# Side-chain replacements in an antibody Fv against a lysine-acyltransferase

The starting design is an antibody Fv that sits mainly against loops of its target, the toxin-activating lysine-acyltransferase of Ascidiaceihabitans sp. All structures are modeled, and every binding outcome is a prediction drawn from them, not a measurement.

Target: MGTNKTDVPTSEEFTSTLGKASWLLAQSALHKNMPVSWIEPNIMAPLMFKQLRVFTRGNQPLAFLTWGYVSFAVSERLKHPDYQIALTDWRSGPDVAVVECVSPFVDGEQFKINFLKEVEQAKAARI

Starting design: VH: EVQLVESGGGLVQPGGSLRLSCAASGFTISSYHIHWVRQAPGKGLEWVAVIRFRGRGTAYADSVKGRFTISADTSKNTAYLQMNSLRAEDTAVYYCARDHRGSPGALEYWGQGTLVTVSS VL: DIQMTQSPSSLSASVGDRVTITCRASQDLIVYPAWYQQKPGKAPKLLIYSASNLGSGVPSRFSGSGSGTDFTLTISSLQPEDFATYYCQQFYRDLLTFGQGTKVEIK

This is the structural model for those sequences.
């Protein structure tokens, strides 16, 4: 939504990443039965914000995660397993929160931990 | 101290139903994957089901799909296995287990198991 | 689905022997298998994760190796407390599969 030009993926980047994320959902016994309508609010929205990362080994997608920059109130709501993230939640505040982690081939928790360490290191690297 | 305690096992007739519980302490189940693994008498380990709380996912072995349902009550820090249409081949000790933080699918903590006997 | 085939199904060995158990996957694995020890009447215990990493409190005589489809658990000097059944286990597409097990008997 209120993103600048540098924060919006090209058409090619969007479709390529959406394809990889969708393929990973299909490979996941935990996600393969999700309705197609799940994709827009949970995959396409964060992808438009460039808040989705696919992890690969060579050409093989292994996992993806999505994250938001959230307010305290949104971070608390995200702790509830049934909460459905709203479009406005993705950029509601300054704090990083991992929203989805789909990892049918690798450790999803280690992947999340490594990502959050990168965020912390980037903060510490500012002068 | 991480603990998992299974309960609810017993004797049931073929076609019957039984609900197993896995009470967890020392950790919050909504932060992990919880698995059920069974072992028929004198046989090997067979994975049965997994529940992932964040993102609301479950998966099942083909041998139990459509008959068993894994669920949880996070307010009680307890996972469940509802077993319907039970068959003699479902006779086993049922373990619940929690995954290892650093390796997916590696099961670090196990309960002591609960015996389910399906017999006429 | 990926199948895991363990060999041998059982073995007998003396204290001090080197023991090797193999596990073969029907396809190349991305996440390398875990190994479990189970003593009679007890729940399984995680020995090895990701092919070669020792679980908590596991003696250094246990080691794991392998890649692709072929994986090995080795006990370098068998001890009396190592009498148990050993299982390999893989993770693929959010599903788990165990090998059929290898019973190790101490003479």

Numbering is sequential along each chain. The prefixes H: and L: mark the binder's heavy and light chains; target residues have none.

CDR-L3 lies against Q27–L30, P104 and F105. CDR-H2 reaches L30, H31, P81 and D82, while CDR-H3 meets D107 and E109.

## Round 1

L:F91Y adds a hydroxyl to a CDR-L3 ring that rests on P104 and F105. Scoring predicts much poorer binding, so the starting design remains the current lead. No reliable pose emerges; the hydroxyl may be hard to accommodate in these surroundings.

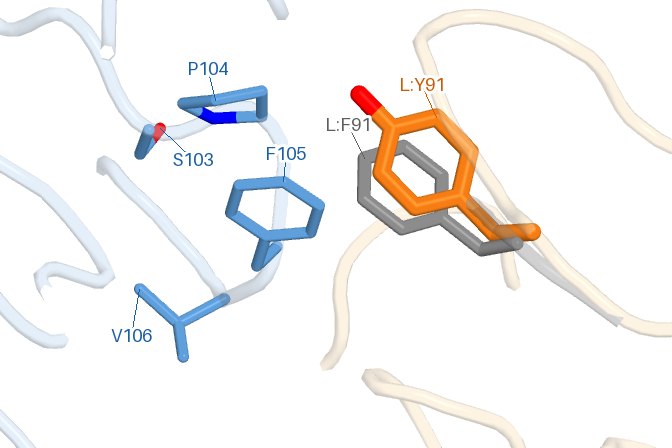
L:F91Y overlaid on the earlier pose near P104 and F105, with the old side chain gray, the new one orange and target residues blue. Only one of the repeated predictions is pictured each time, with dashes for its possible hydrogen bonds; a bond that most other predictions lack is treated as absent in the text.

## Round 2

H:G57R/L:R93L replaces a CDR-H2 glycine grazing L30 and a CDR-L3 arginine that hydrogen-bonds to Q27 and contacts F105. In simulations, the variant is predicted to bind far less favorably than the current lead. Its placement is uncertain. Losing the Q27 bonds could be responsible, but neither replacement is isolated.

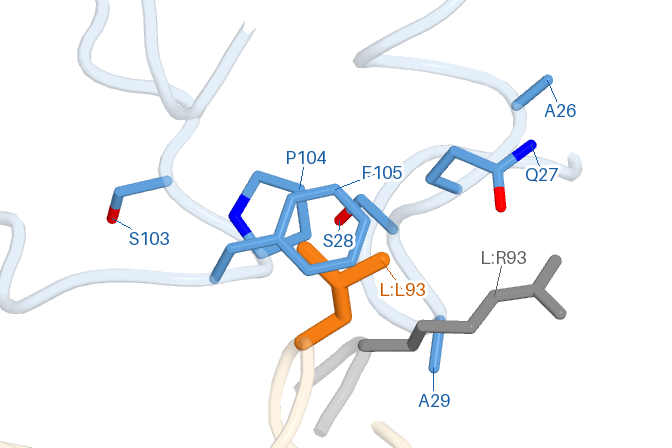
L:R93L overlaid on the earlier pose near Q27 and F105.

## Round 3

H:R56N removes a CDR-H2 arginine that lies against P81 and forms a salt bridge with D82. The change leaves predicted affinity about the same and is not kept. Asparagine only brushes D82, but new contacts, including an H:R54 salt bridge to E100, may compensate.

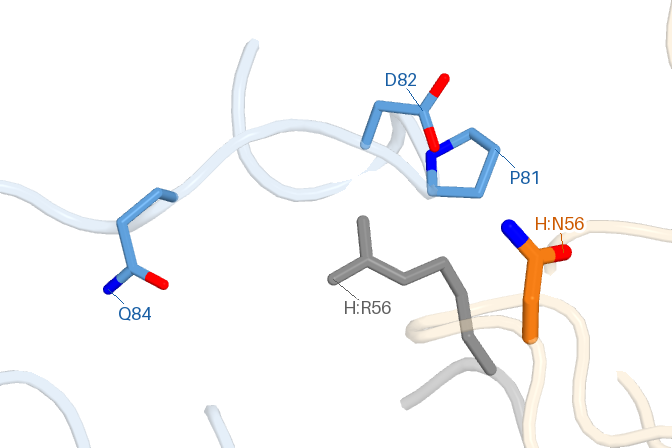
H:R56N beside P81 and D82.

## Round 4

H:G57L gives a side chain to the glycine grazing L30. It is predicted to be strongly favorable for binding, and the variant becomes the current lead. Leucine packs against L30 and H31, probably burying surface that glycine leaves open. Nearby, H:R54 gains a salt bridge to E100, and H:G55 a backbone hydrogen bond to P81.

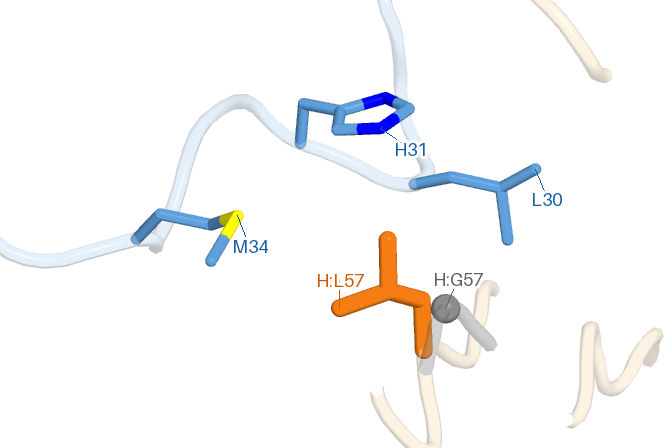
H:G57L beside L30, H31 and M34.

## Round 5

H:R54K exchanges a CDR-H2 arginine that pairs with E100 and hydrogen-bonds to the L78 and V99 backbones. Scoring predicts essentially unchanged binding, and arginine stays. Lysine retains only the V99 bond, so the other links may contribute little here.

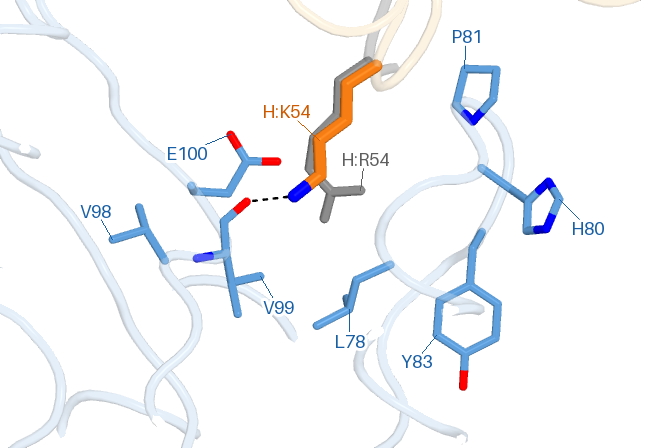
H:R54K beside L78, V99 and E100.

## Round 6

H:A59W/L:D94N alters a CDR-H2 alanine touching A29 and a CDR-L3 aspartate that hydrogen-bonds to S28 and contacts L30 and P104. In the modeled complex, the variant is expected to bind much less favorably than the current lead. No dependable pose results. Tryptophan may crowd A29, or asparagine may disturb the bonding around S28.

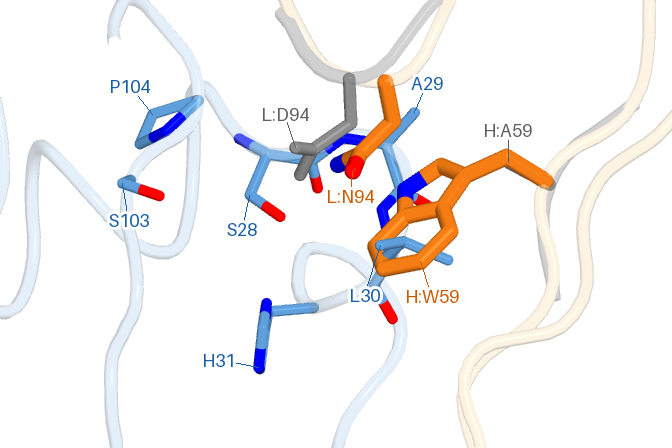
H:A59W/L:D94N overlaid on the earlier pose near S28, A29 and P104.

## Round 7

H:R54M/H:L57E/H:A59G/L:R93F changes residues that contact E100, L30, A29 and Q27, respectively. The combination sharply decreases predicted affinity and is dropped. The model cannot place it reliably. As in round 2, losing the hydrogen-bonding side chain of L:R93 is a plausible but unproven cause.

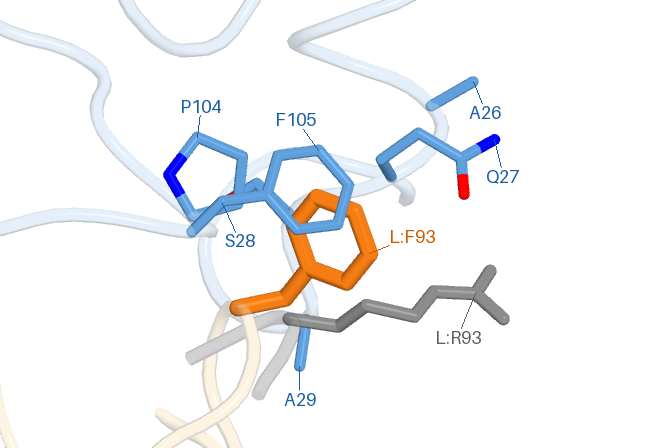
L:R93F overlaid on the earlier pose near Q27 and F105.

## Round 8

H:R52K/L:Y32A replaces a CDR-H2 arginine paired with E100 and a CDR-L1 tyrosine with no persistent target contact. The pair is predicted to be favorable for binding and enters the current lead. Lysine keeps the salt bridge, packs against L30 and H31, and hydrogen-bonds to H31, while alanine makes no lasting contact. A close approach between the positive charges of H:K65 and K32 also disappears. The slimmer lysine may fit better, though either replacement could supply the gain.

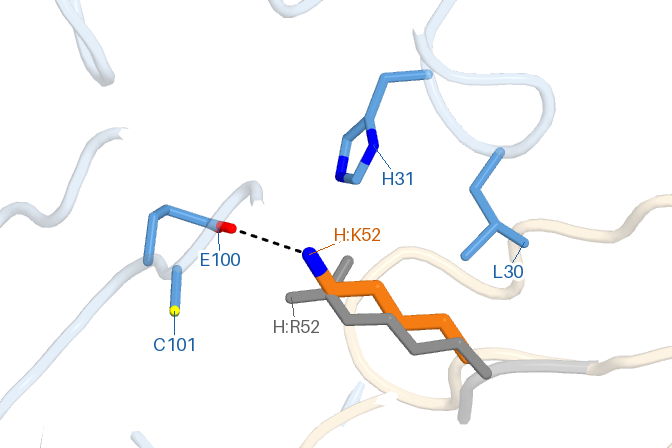
H:R52K beside L30, H31 and E100.

## Round 9

H:P104T/L:Y49P/L:Y92L/L:D94P alters a CDR-H3 proline skimming D107, a framework tyrosine without stable target contact, a CDR-L3 tyrosine on F105 and the aspartate bonded to S28. Scoring predicts far poorer binding, and the current lead stands. The pose is unresolved; either new proline could distort the light-chain backbone.

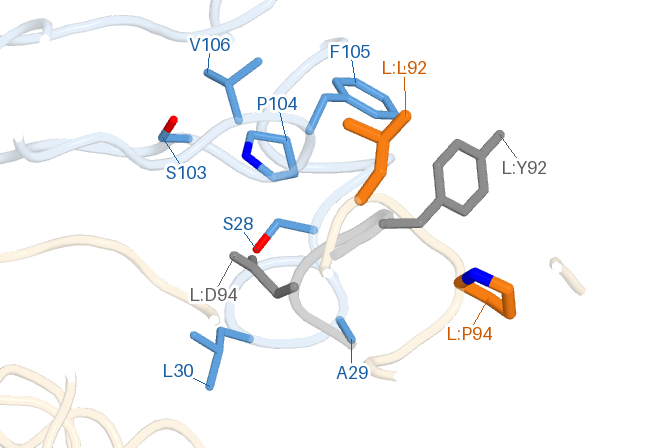
L:Y92L/L:D94P overlaid on the earlier pose near S28, P104 and F105.

## Round 10

H:R54D/H:T58E puts two acids into CDR-H2, replacing the arginine bonded to V99 and E100 and a threonine grazing A29 and L30. In simulations, the variant is predicted to bind less favorably than the current lead. Aspartate only brushes P81 and K112, and glutamate remains peripheral. Both salt bridges to E100 vanish, as does the H:G55 bond to P81. Repulsion from E100 is a likely contributor.

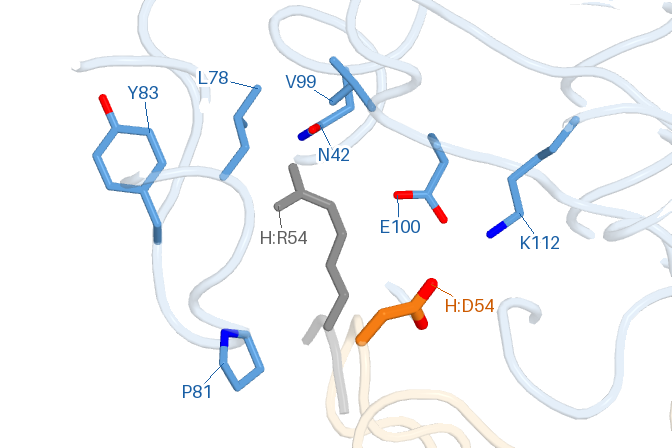
H:R54D with P81, E100 and K112.

## Round 11

L:D94P alone replaces the aspartate that hydrogen-bonds to S28 and, through its backbone, to P104. The change greatly decreases predicted affinity and is discarded. No trustworthy pose is found. Proline lacks both a carboxylate and a backbone NH, so it probably cannot sustain this bonding. This replacement could by itself account for round 9.

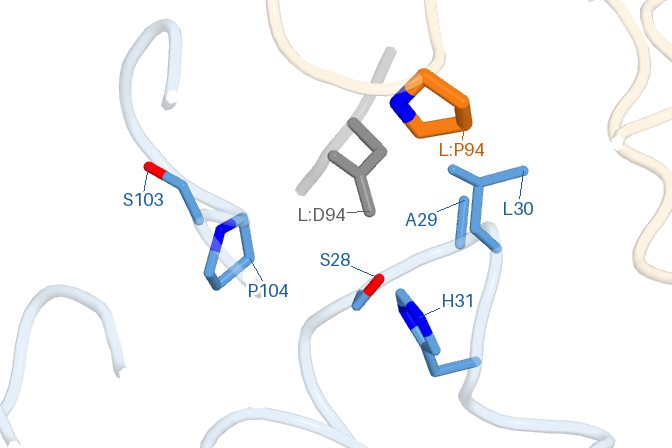
L:D94P with S28, L30 and P104.

## Round 12

H:R54K returns, now alongside H:K52, replacing the arginine that contacts V99 and E100. It is predicted to be roughly neutral for binding and is not adopted. Lysine loses the V99 bond but pairs with E100, suggesting that either positive side chain serves.

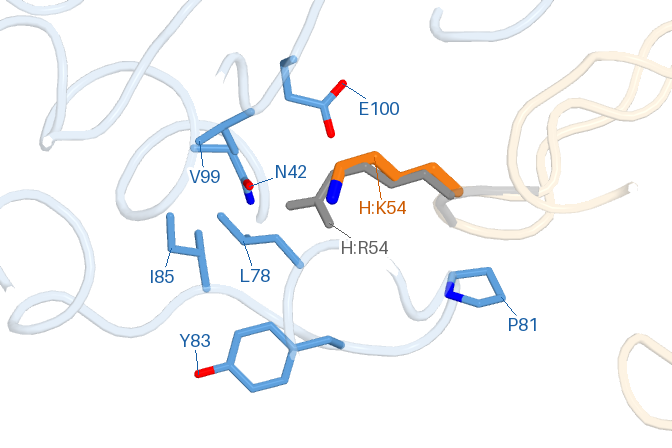
H:R54K beside V99 and E100.

## Round 13

H:H33Y enlarges a CDR-H1 residue in marginal contact with L30. Scoring predicts about the same binding, so histidine stays. Tyrosine does pack against L30, and the contacts do not explain why this brings no gain.

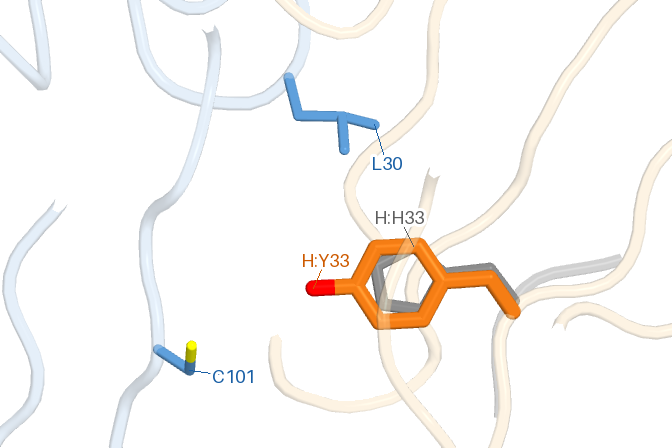
H:H33Y beside L30 and C101.

## Round 14

H:R101G/H:G105S/L:V31S/L:F91Y spans three loops. In CDR-H3, H:R101 rests on E109 and H:G105 has no regular partner. L:V31 in CDR-L1 touches V106, and L:F91 meets P104 and F105. Together the changes increase predicted affinity, and all four enter the current lead.

The hydroxyl-bearing L:S31 and L:Y91 hydrogen-bond to the backbones of F105 and S103, respectively, and both pack against V106. The new CDR-H3 residues make only glancing contacts, but H:S103 gains a bond to the G108 backbone, and L:D94 one to that of L30. These added bonds plausibly explain the gain. Because L:F91Y alone fares badly in round 1, its effect appears to depend on the accompanying or previously retained replacements.

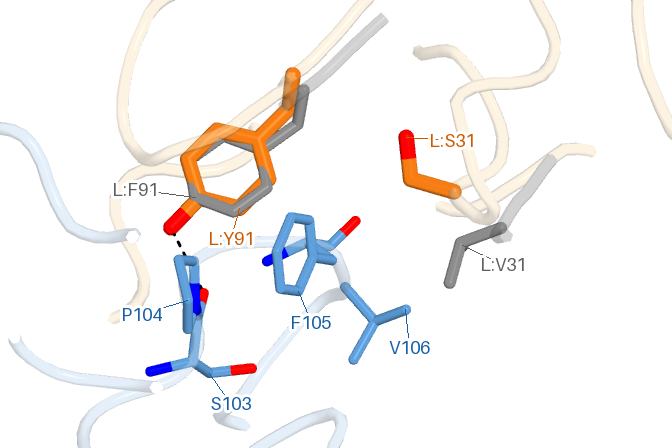
L:V31S/L:F91Y beside S103–V106.

## Round 15

H:R54K/H:L57E replaces the arginine paired with E100 and the leucine now covering L30, H31 and M34. In the modeled complex, the variant is expected to bind about as favorably as the current lead, which is retained. Lysine holds E100 and bonds to the V99 backbone, while glutamate contacts L30 and M34, although H:K52 loses packing. Glutamate's methylene groups may partly stand in for leucine.

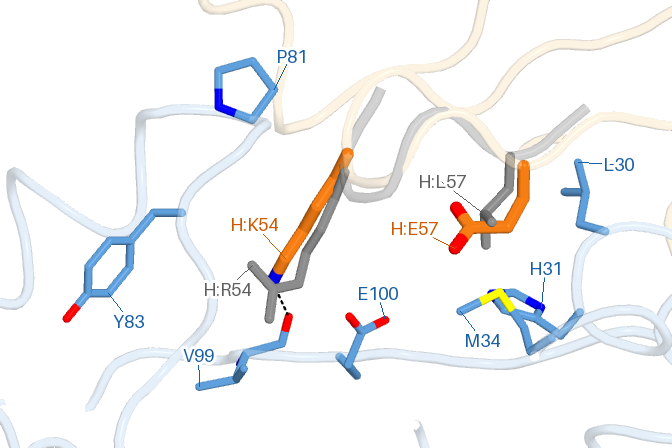
H:R54K/H:L57E with L30, M34, V99 and E100.

## Round 16

H:F53S removes a CDR-H2 ring that only skims P81. It is predicted to be about neutral for binding and is not carried forward. Serine touches P81 just as lightly, suggesting that the ring adds little to the interface.

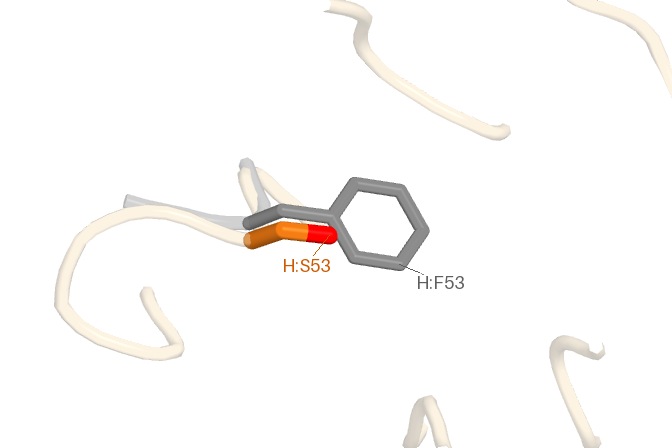
H:F53S, with no target residue near enough to draw.

## The final design and the target's preferences

The best design is the round 14 variant, which carries H:R52K/H:G57L/H:R101G/H:G105S/L:V31S/L:Y32A/L:F91Y. Its interface is modeled with confidence, and its predicted binding is far better than that of the start.

Final design: VH: EVQLVESGGGLVQPGGSLRLSCAASGFTISSYHIHWVRQAPGKGLEWVAVIKFRGRLTAYADSVKGRFTISADTSKNTAYLQMNSLRAEDTAVYYCARDHGGSPSALEYWGQGTLVTVSS VL: DIQMTQSPSSLSASVGDRVTITCRASQDLISAPAWYQQKPGKAPKLLIYSASNLGSGVPSRFSGSGSGTDFTLTISSLQPEDFATYYCQQYYRDLLTFGQGTKVEIK

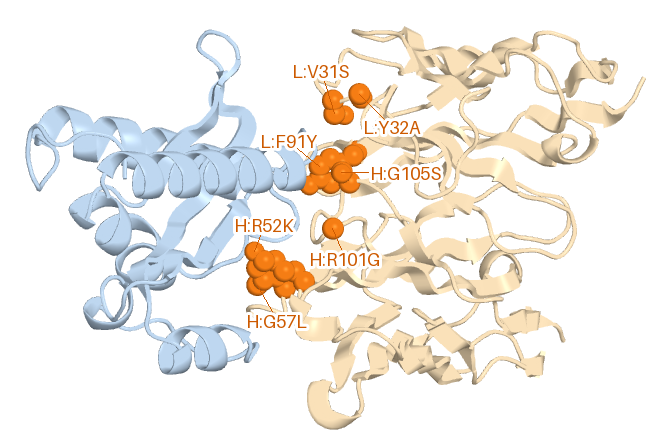
The final complex, with the target pale blue, the binder pale orange and side chains that differ from the start as orange spheres.

The predictions favor a CDR-L3 that bridges Q27–L30 and S103–V106, with aromatic rings at L:91 and L:92 against F105, arginine at L:93 for Q27 and aspartate at L:94 for S28. Hydroxyls at L:31 and L:91 suit the target's backbone, although they are supported only as part of the final combination.

In CDR-H2, the predictions favor positive charge facing E100, with lysine at H:52 and either arginine or lysine at H:54. H:57 benefits from a side chain that reaches L30: leucine is much preferred to glycine, and glutamate is tolerated alongside H:K54. H:53, H:56 and, in CDR-H1, H:33 accept the replacements tried.

The clearest things to avoid are proline at L:94 and L:F91Y alone in the starting sequence. Hydrophobic replacements at L:93, the H:A59W/L:D94N pair and acids at H:54 and H:58 are also disfavored, though that evidence comes only from combined changes.